# Nanobody variants against a Dysgonomonas sulfurtransferase

The target is a rhodanese-related sulfurtransferase from Dysgonomonas. The binder, a nanobody, sits mainly against one helix near the target's C-terminus. All structures and binding outcomes here are computed predictions, not laboratory measurements.

Target sequence: MKPLYVLIMGIALSTSYTMAQSCHKQTITNDSVISTTEQPQYEVIKQLLDEPSTIIIDVRTPEEFNEGHIETSINMPLQTLEDSLLPLKDYKNIVIVCKSGKRAEQAKTLLTLKGFTNVYNAGGWQTLDTELKSKK

Starting binder: EVQLVESGGGLVQPGGSLTLSCAASGFAVSRNITAWYRQAPGKKRELVAGISELGTLVYMDSVKGRFTISRDNAKNSVYLQMNSLRAEDTAVYYCAAVVNEGGRLIMYWGQGTLVTVSS

Backbone model:
């Protein structure tokens, strides 16, 4: 069994690349600490969200989602996410939020193991929402 | 060279337990997502459990509560503890890792170890 096999996507390419490259250098600017975990990817995420092929999924429960959420996000609760992967295949980039980032990391891990390659844990939905609304 | 070598498979009765081991080389299990998959005869390979580089755990619903994935970073190994085994758990179990090489994610697979749950 060979690693190329993951391919499942790449090689069977026949059609295309569903993935190829993945990571950008993470841009950080939280200078007071170079802790890249506080706000390491918001600039990258904002750039991805300018592309129509990017989706935001919120993996909180439906009850949590109904109480408040990012307007453009789609609720895909973590508990049933594995059963609902087909719609995600249409998107090049998948941005994941939850309450604090913990469920989003589980979702990212699951999606990566299911062959998705451009999957981003954007942490808590309220923080991302604030970042998106801080213009310009 | 990345290698993953599974061991610990065998024949076990329903309700029994078994521990699978995966010895990794060529990458650090502490820095990469690792996982167990299985493939039953006539079925496609499916994810069983995974652990991210941050220690985040993922399980398929049918094994949650019965199986536990873990790792030992010092031994560079990944384990799958399987309890309360059922006939439908019969499959070849594969260890896998997702490794970033030059900005590309590459999945590596072991050769597999057979688990048979039979009365």

Numbering is sequential along each chain, not by an antibody scheme. The target helix presents polar Glu105, Gln106 and Thr109, followed by Leu110, Thr112, Leu113 and Lys114. Every replacement is made in the binder and compared with the running best, initially the starting design.

## Trial 1

In CDR3, Val98 rests against target Thr112, and Leu105 grazes target Thr112 and Thr117. Is valine 98 to isoleucine, with leucine 105 to phenylalanine, expected to increase affinity?

Result: No, a decrease is expected. The binder shifts, and Ile98 also reaches target Leu113, while Phe105 keeps no lasting contact. Neither replacement can be blamed alone, and both are dropped.

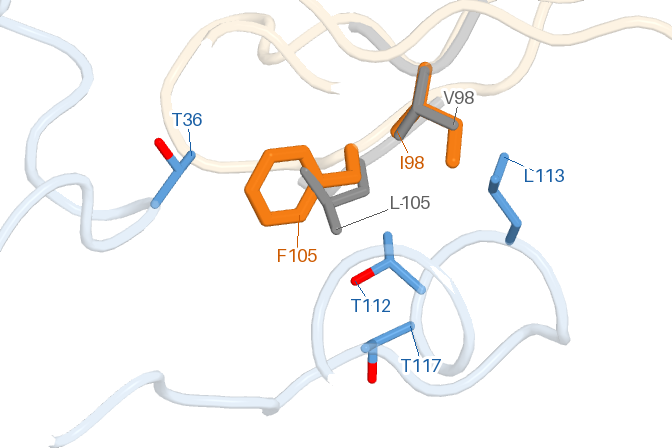
Valine 98 to isoleucine and leucine 105 to phenylalanine, with old side chains gray, new ones orange, and target Thr112, Leu113 and Thr117 blue. In every panel, a dashed line is a polar contact in that particular model; the text goes by what most predictions agree on, which may be fewer bonds.

## Trial 2

Ile33 in CDR1 lies against target Thr112 and Leu113, and Leu54 in CDR2 against target Glu105. Is predicted binding gained or reduced with isoleucine 33 to valine and leucine 54 to isoleucine?

Result: Reduced, so the running best stays. The variant cannot be placed reliably. Shortening one side chain and rebranching the other may loosen the packing.

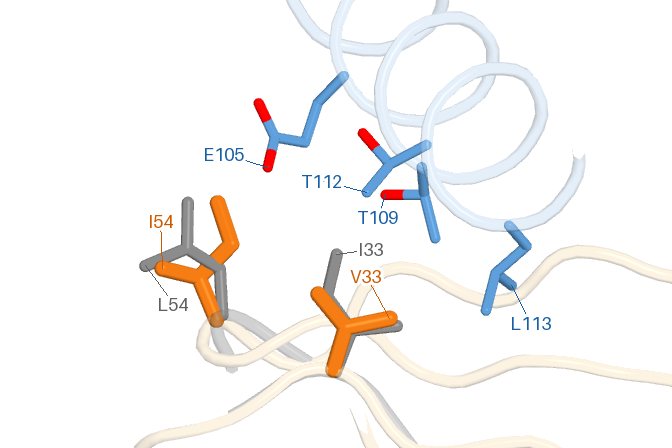
Isoleucine 33 to valine and leucine 54 to isoleucine, with target Glu105, Thr112 and Leu113.

## Trial 3

Binder Leu105 skims target Thr112 and Thr117. Could leucine 105 to glutamine cost the binder some of its grip?

Result: No, the predicted grip tightens greatly, making this the running best. In a shifted pose, Gln105 brushes target Thr112, Phe116 and Thr117. An amide may suit this edge of the site better than a hydrocarbon, but such light contacts do not explain so large a gain.

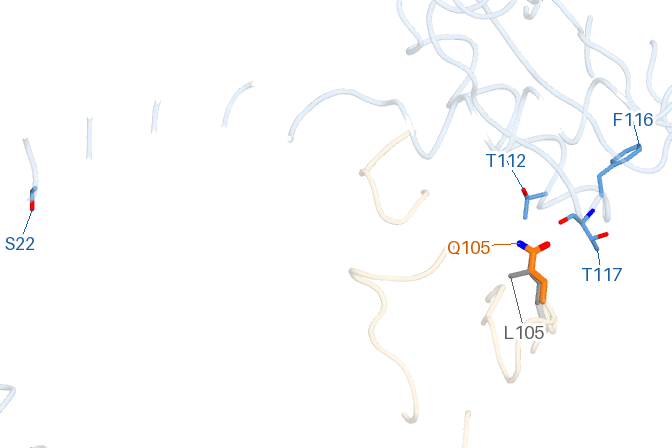
Leucine 105 to glutamine, with target Thr112, Phe116 and Thr117.

## Trial 4

Ser52 in CDR2 sits against target Thr109, and binder Gln105 brushes target Thr112, Phe116 and Thr117. What is the verdict on serine 52 to glycine with glutamine 105 to asparagine?

Result: Predicted to be detrimental, so neither is kept. The binder shifts, Gly52 scarcely reaches target Thr109, and Asn105 holds no stable contact. Either shortening could be responsible.

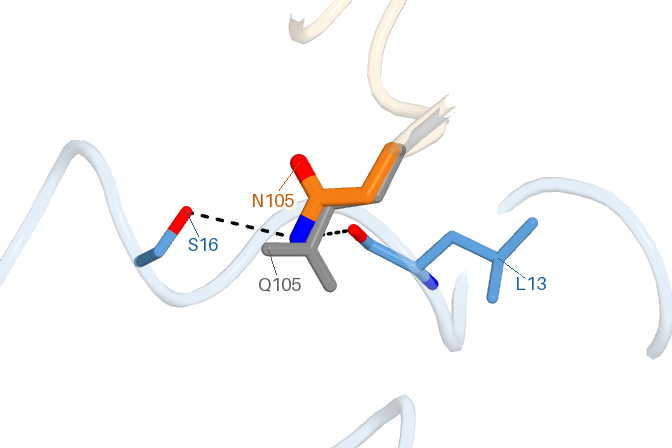
Glutamine 105 to asparagine, with target Leu13 and Ser16.

## Trial 5

Binder Ile33 presses on target Thr112 and Leu113, while binder Gln105 lightly meets target Thr112, Phe116 and Thr117. Does isoleucine 33 to proline, with glutamine 105 to leucine, gain or lose affinity against the running best?

Result: It loses much predicted affinity and is discarded. No dependable pose emerges. Restoring leucine undoes the favorable replacement of trial 3, and proline may also distort the CDR1 backbone.

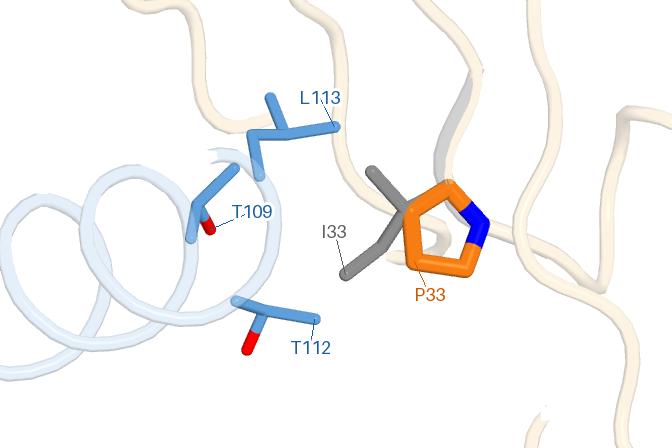
Isoleucine 33 to proline, with target Thr109, Thr112 and Leu113.

## Trial 6

Binder Val98 contacts target Thr112. Is valine 98 to phenylalanine expected to increase affinity?

Result: No, a large decrease is expected, and valine stays. The binder's placement becomes uncertain, perhaps because a broad, rigid ring cannot fit against the helix here.

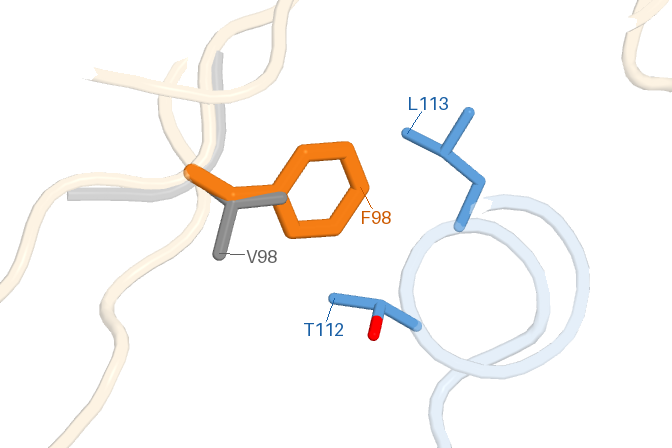
Valine 98 to phenylalanine, with target Thr112 and Leu113.

## Trial 7

Binder Val98 still rests on target Thr112, and binder Gln105 grazes target Thr112, Phe116 and Thr117. Is predicted binding gained or reduced with valine 98 to lysine and glutamine 105 to asparagine?

Result: Neither; it is about unchanged, and the running best stands. Lys98 lies against target Thr112 and hydrogen-bonds to its backbone, so a flexible chain apparently fits. Asn105 makes no persistent contact. As the binder shifts, its Met60 meets target Leu110 and Lys114, and its Asp61 gains a backbone hydrogen bond to target Glu82. Gains and losses may cancel.

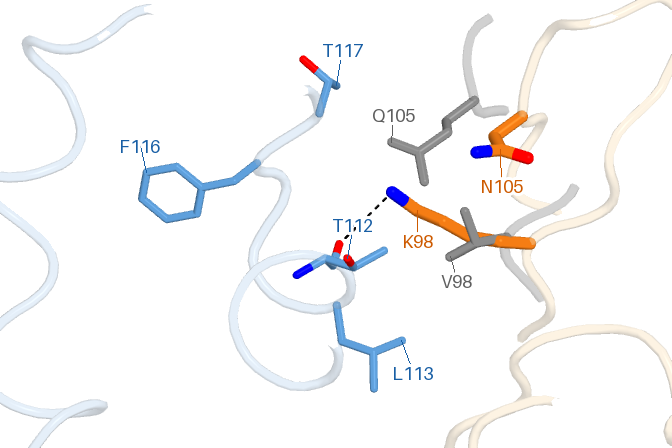
Valine 98 to lysine and glutamine 105 to asparagine, with target Thr112, Leu113, Phe116 and Thr117.

## Trial 8

Leu57 in CDR2 makes a backbone hydrogen bond to target Gln106, and Met107 in CDR3 now only skims target Leu113. Could leucine 57 to tyrosine, with methionine 107 to phenylalanine, cost some grip?

Result: No, the modelled grip tightens, and both join the running best. Tyr57 keeps the backbone bond, and Phe107 brushes target Thr112 and Leu113. Binder Met60 now meets target Leu110, while binder Asp61 settles against target Glu82 with a backbone hydrogen bond. This repositioning may help, although similar contacts brought no net gain in trial 7. Neither replacement can take sole credit.

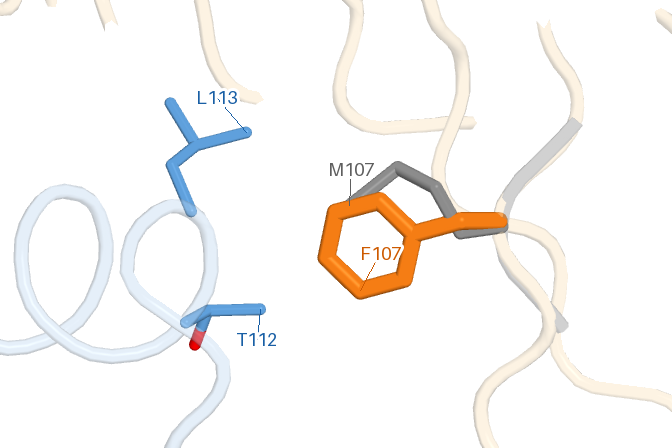
Methionine 107 to phenylalanine, with target Thr112 and Leu113.

## Trial 9

Arg31 in CDR1 has no lasting contact with the target. What is the verdict on arginine 31 to glutamine?

Result: Predicted to be neutral, and not adopted. Despite a shift in pose, Gln31 also stays uninvolved, suggesting that this charge matters little.

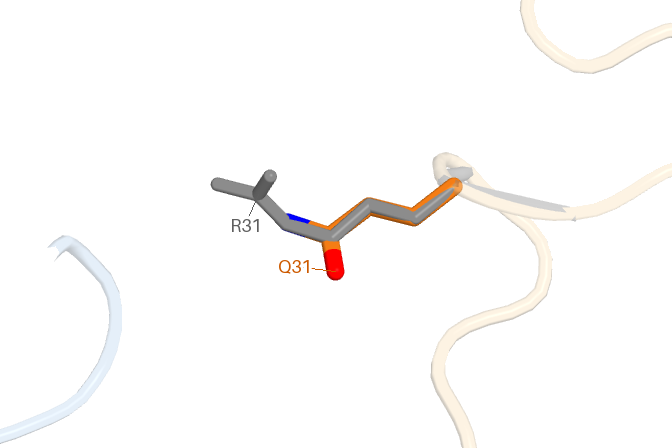
Arginine 31 to glutamine, with no target residue near enough to draw.

## Trial 10

Binder Ile33 nestles against target Thr112 and Leu113. Does isoleucine 33 to phenylalanine gain or lose affinity against the running best?

Result: It loses predicted affinity heavily, so isoleucine remains. There is no trustworthy pose to inspect, but the ring probably overcrowds a snug spot.

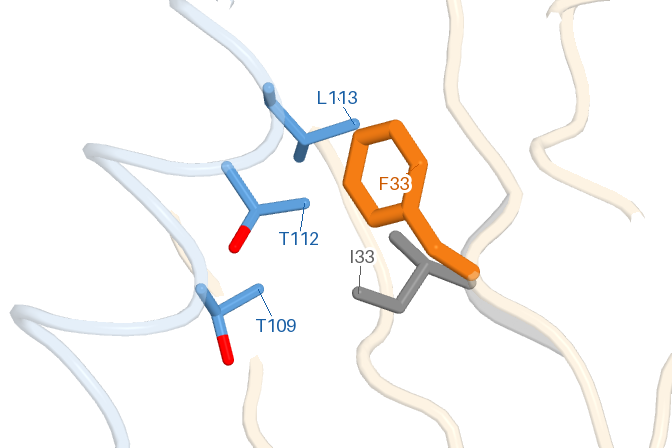
Isoleucine 33 to phenylalanine, with target Thr109, Thr112 and Leu113.

## Trial 11

Gly26 in CDR1 does not consistently touch the target. Is glycine 26 to tyrosine expected to increase affinity?

Result: No, little change is expected, and glycine stays. The binder shifts, but Tyr26 finds no stable partner, presumably because it lies outside the interface.

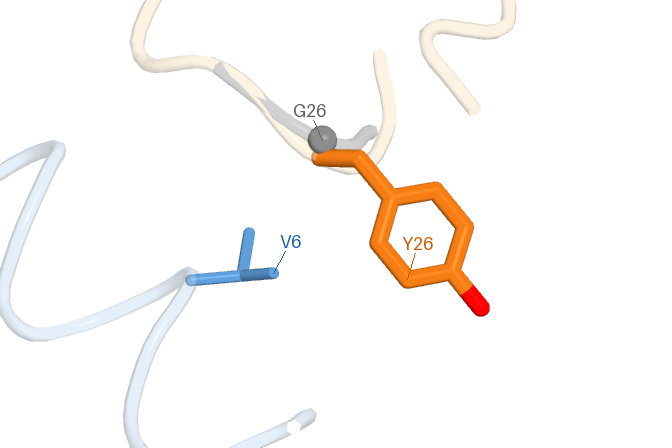
Glycine 26 to tyrosine, with target Val6.

## Trial 12

Binder Phe107 lightly touches target Thr112 and Leu113. Is predicted binding gained or reduced with phenylalanine 107 to aspartate?

Result: Reduced, so phenylalanine is retained. The binder adopts a different pose, with Asp107 disengaged. A carboxylate is costly to strip of water and probably makes a poor neighbor for target Leu113.

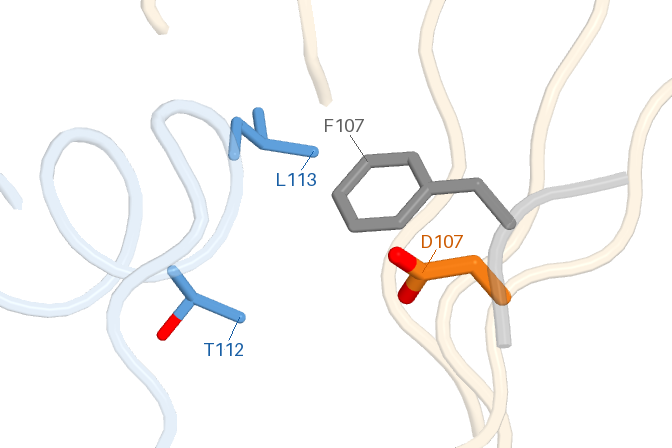
Phenylalanine 107 to aspartate, with target Thr112 and Leu113.

## Trial 13

Glu53 in CDR2 has no regular partner on the target. Could glutamate 53 to aspartate cost some grip?

Result: No, the predicted grip stays about as before, and the running best holds. In the shifted pose, Asp53 lies near the similarly negative target Glu105, while binder Gln105 hydrogen-bonds to the backbone of target Phe116. These effects may offset each other.

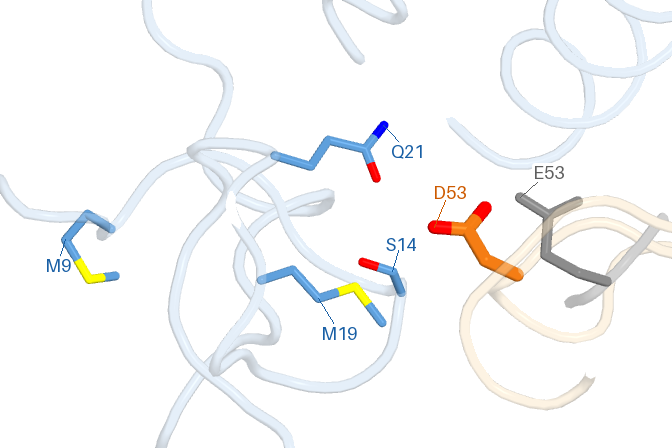
Glutamate 53 to aspartate, with target Met9, Ser14, Met19 and Gln21.

## Trial 14

Binder Ser52 rests against target Thr109. What is the verdict on serine 52 to asparagine?

Result: Predicted to be beneficial, and carried forward. With a shift in pose, Asn52 hydrogen-bonds to target Glu105 and Thr109. Its amide reaches farther than serine's hydroxyl and offers separate donor and acceptor groups, which likely suits this polar end of the helix.

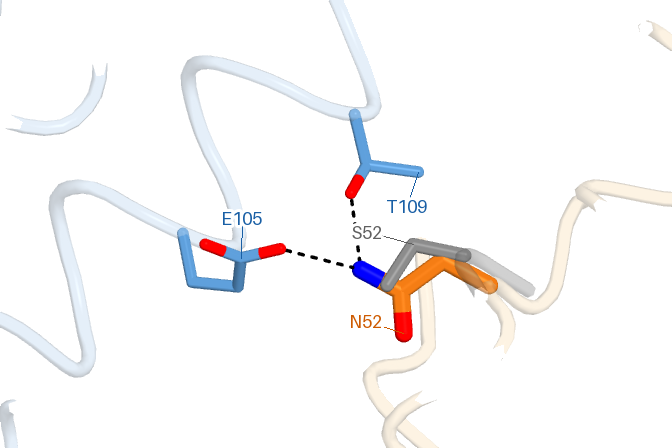
Serine 52 to asparagine, with target Glu105 and Thr109.

## Trial 15

Val58 in CDR2 fits against target Thr109 and Leu110. Does valine 58 to leucine gain or lose affinity against the running best?

Result: It loses predicted affinity and is set aside. Leu58 keeps both neighbors and binder Phe107 sits more firmly on target Leu113, but binder Asp61 loses its hydrogen bond and packing with target Glu82. The longer side chain may lever the framework away, at a cost that outweighs escaping the like charge of target Asp83.

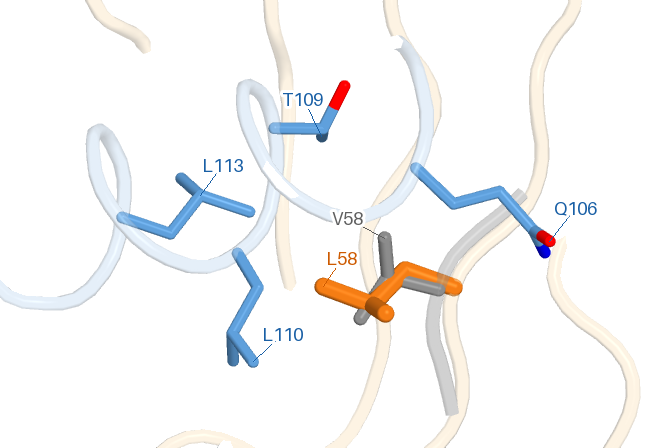
Valine 58 to leucine, with target Gln106, Thr109, Leu110 and Leu113.

## Trial 16

Ala35 in CDR1 touches target Leu113. Is alanine 35 to tyrosine expected to increase affinity?

Result: No, a large decrease is expected, and alanine stays. No convincing pose is found, probably because a space suited to a methyl group cannot hold a phenol ring.

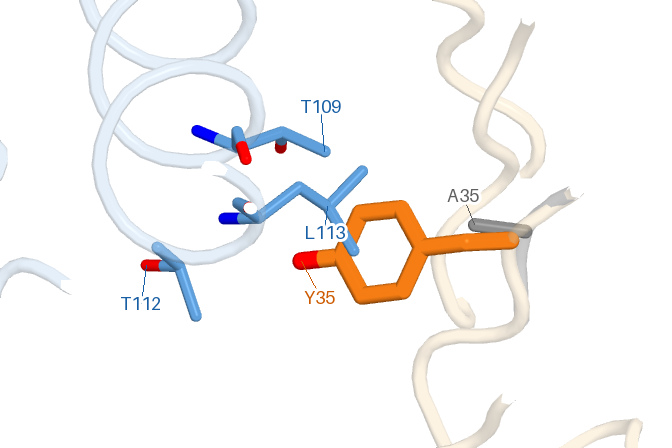
Alanine 35 to tyrosine, with target Thr109, Thr112 and Leu113.

## What this target wants

The overall best design comes from trial 14 and is predicted to bind far better than the start. It carries serine 52 to asparagine, leucine 57 to tyrosine, leucine 105 to glutamine and methionine 107 to phenylalanine.

Final binder: EVQLVESGGGLVQPGGSLTLSCAASGFAVSRNITAWYRQAPGKKRELVAGINELGTYVYMDSVKGRFTISRDNAKNSVYLQMNSLRAEDTAVYYCAAVVNEGGRQIFYWGQGTLVTVSS

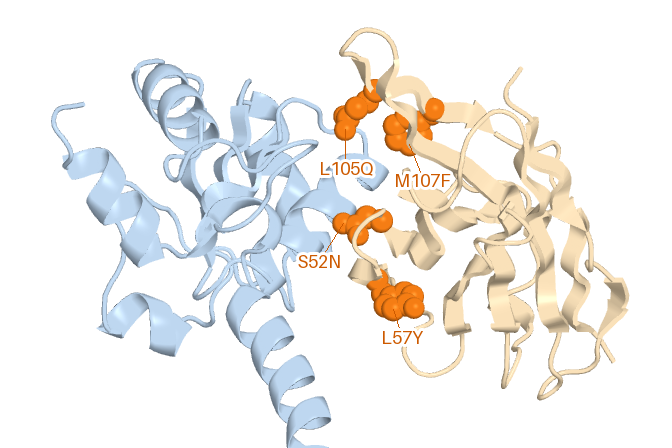
The final complex, with the target pale blue, the binder pale orange and side chains that differ from the start as orange spheres.

The predictions favor compact hydrophobic packing around target Leu113, supplied by binder Ile33, Ala35 and Leu47, with binder Tyr37 hydrogen-bonding to that leucine's backbone. At the helix's polar end, they favor binder Asn52 bonding to target Glu105 and Thr109, alongside packing from binder Leu54 and Thr56. Binder Val58 and Met60 cover target Leu110, and valine seems short enough to let binder Asp61 reach target Glu82.

In CDR3, the predictions prefer glutamine to leucine at 105 and phenylalanine to aspartate at 107, while Tyr57 is supported only together with Phe107. The replacements tried at binder positions 26, 31 and 53 make little difference. Above all, the predictions favor keeping aromatic rings out of binder positions 33, 35 and 98, where the target helix appears to leave them too little room.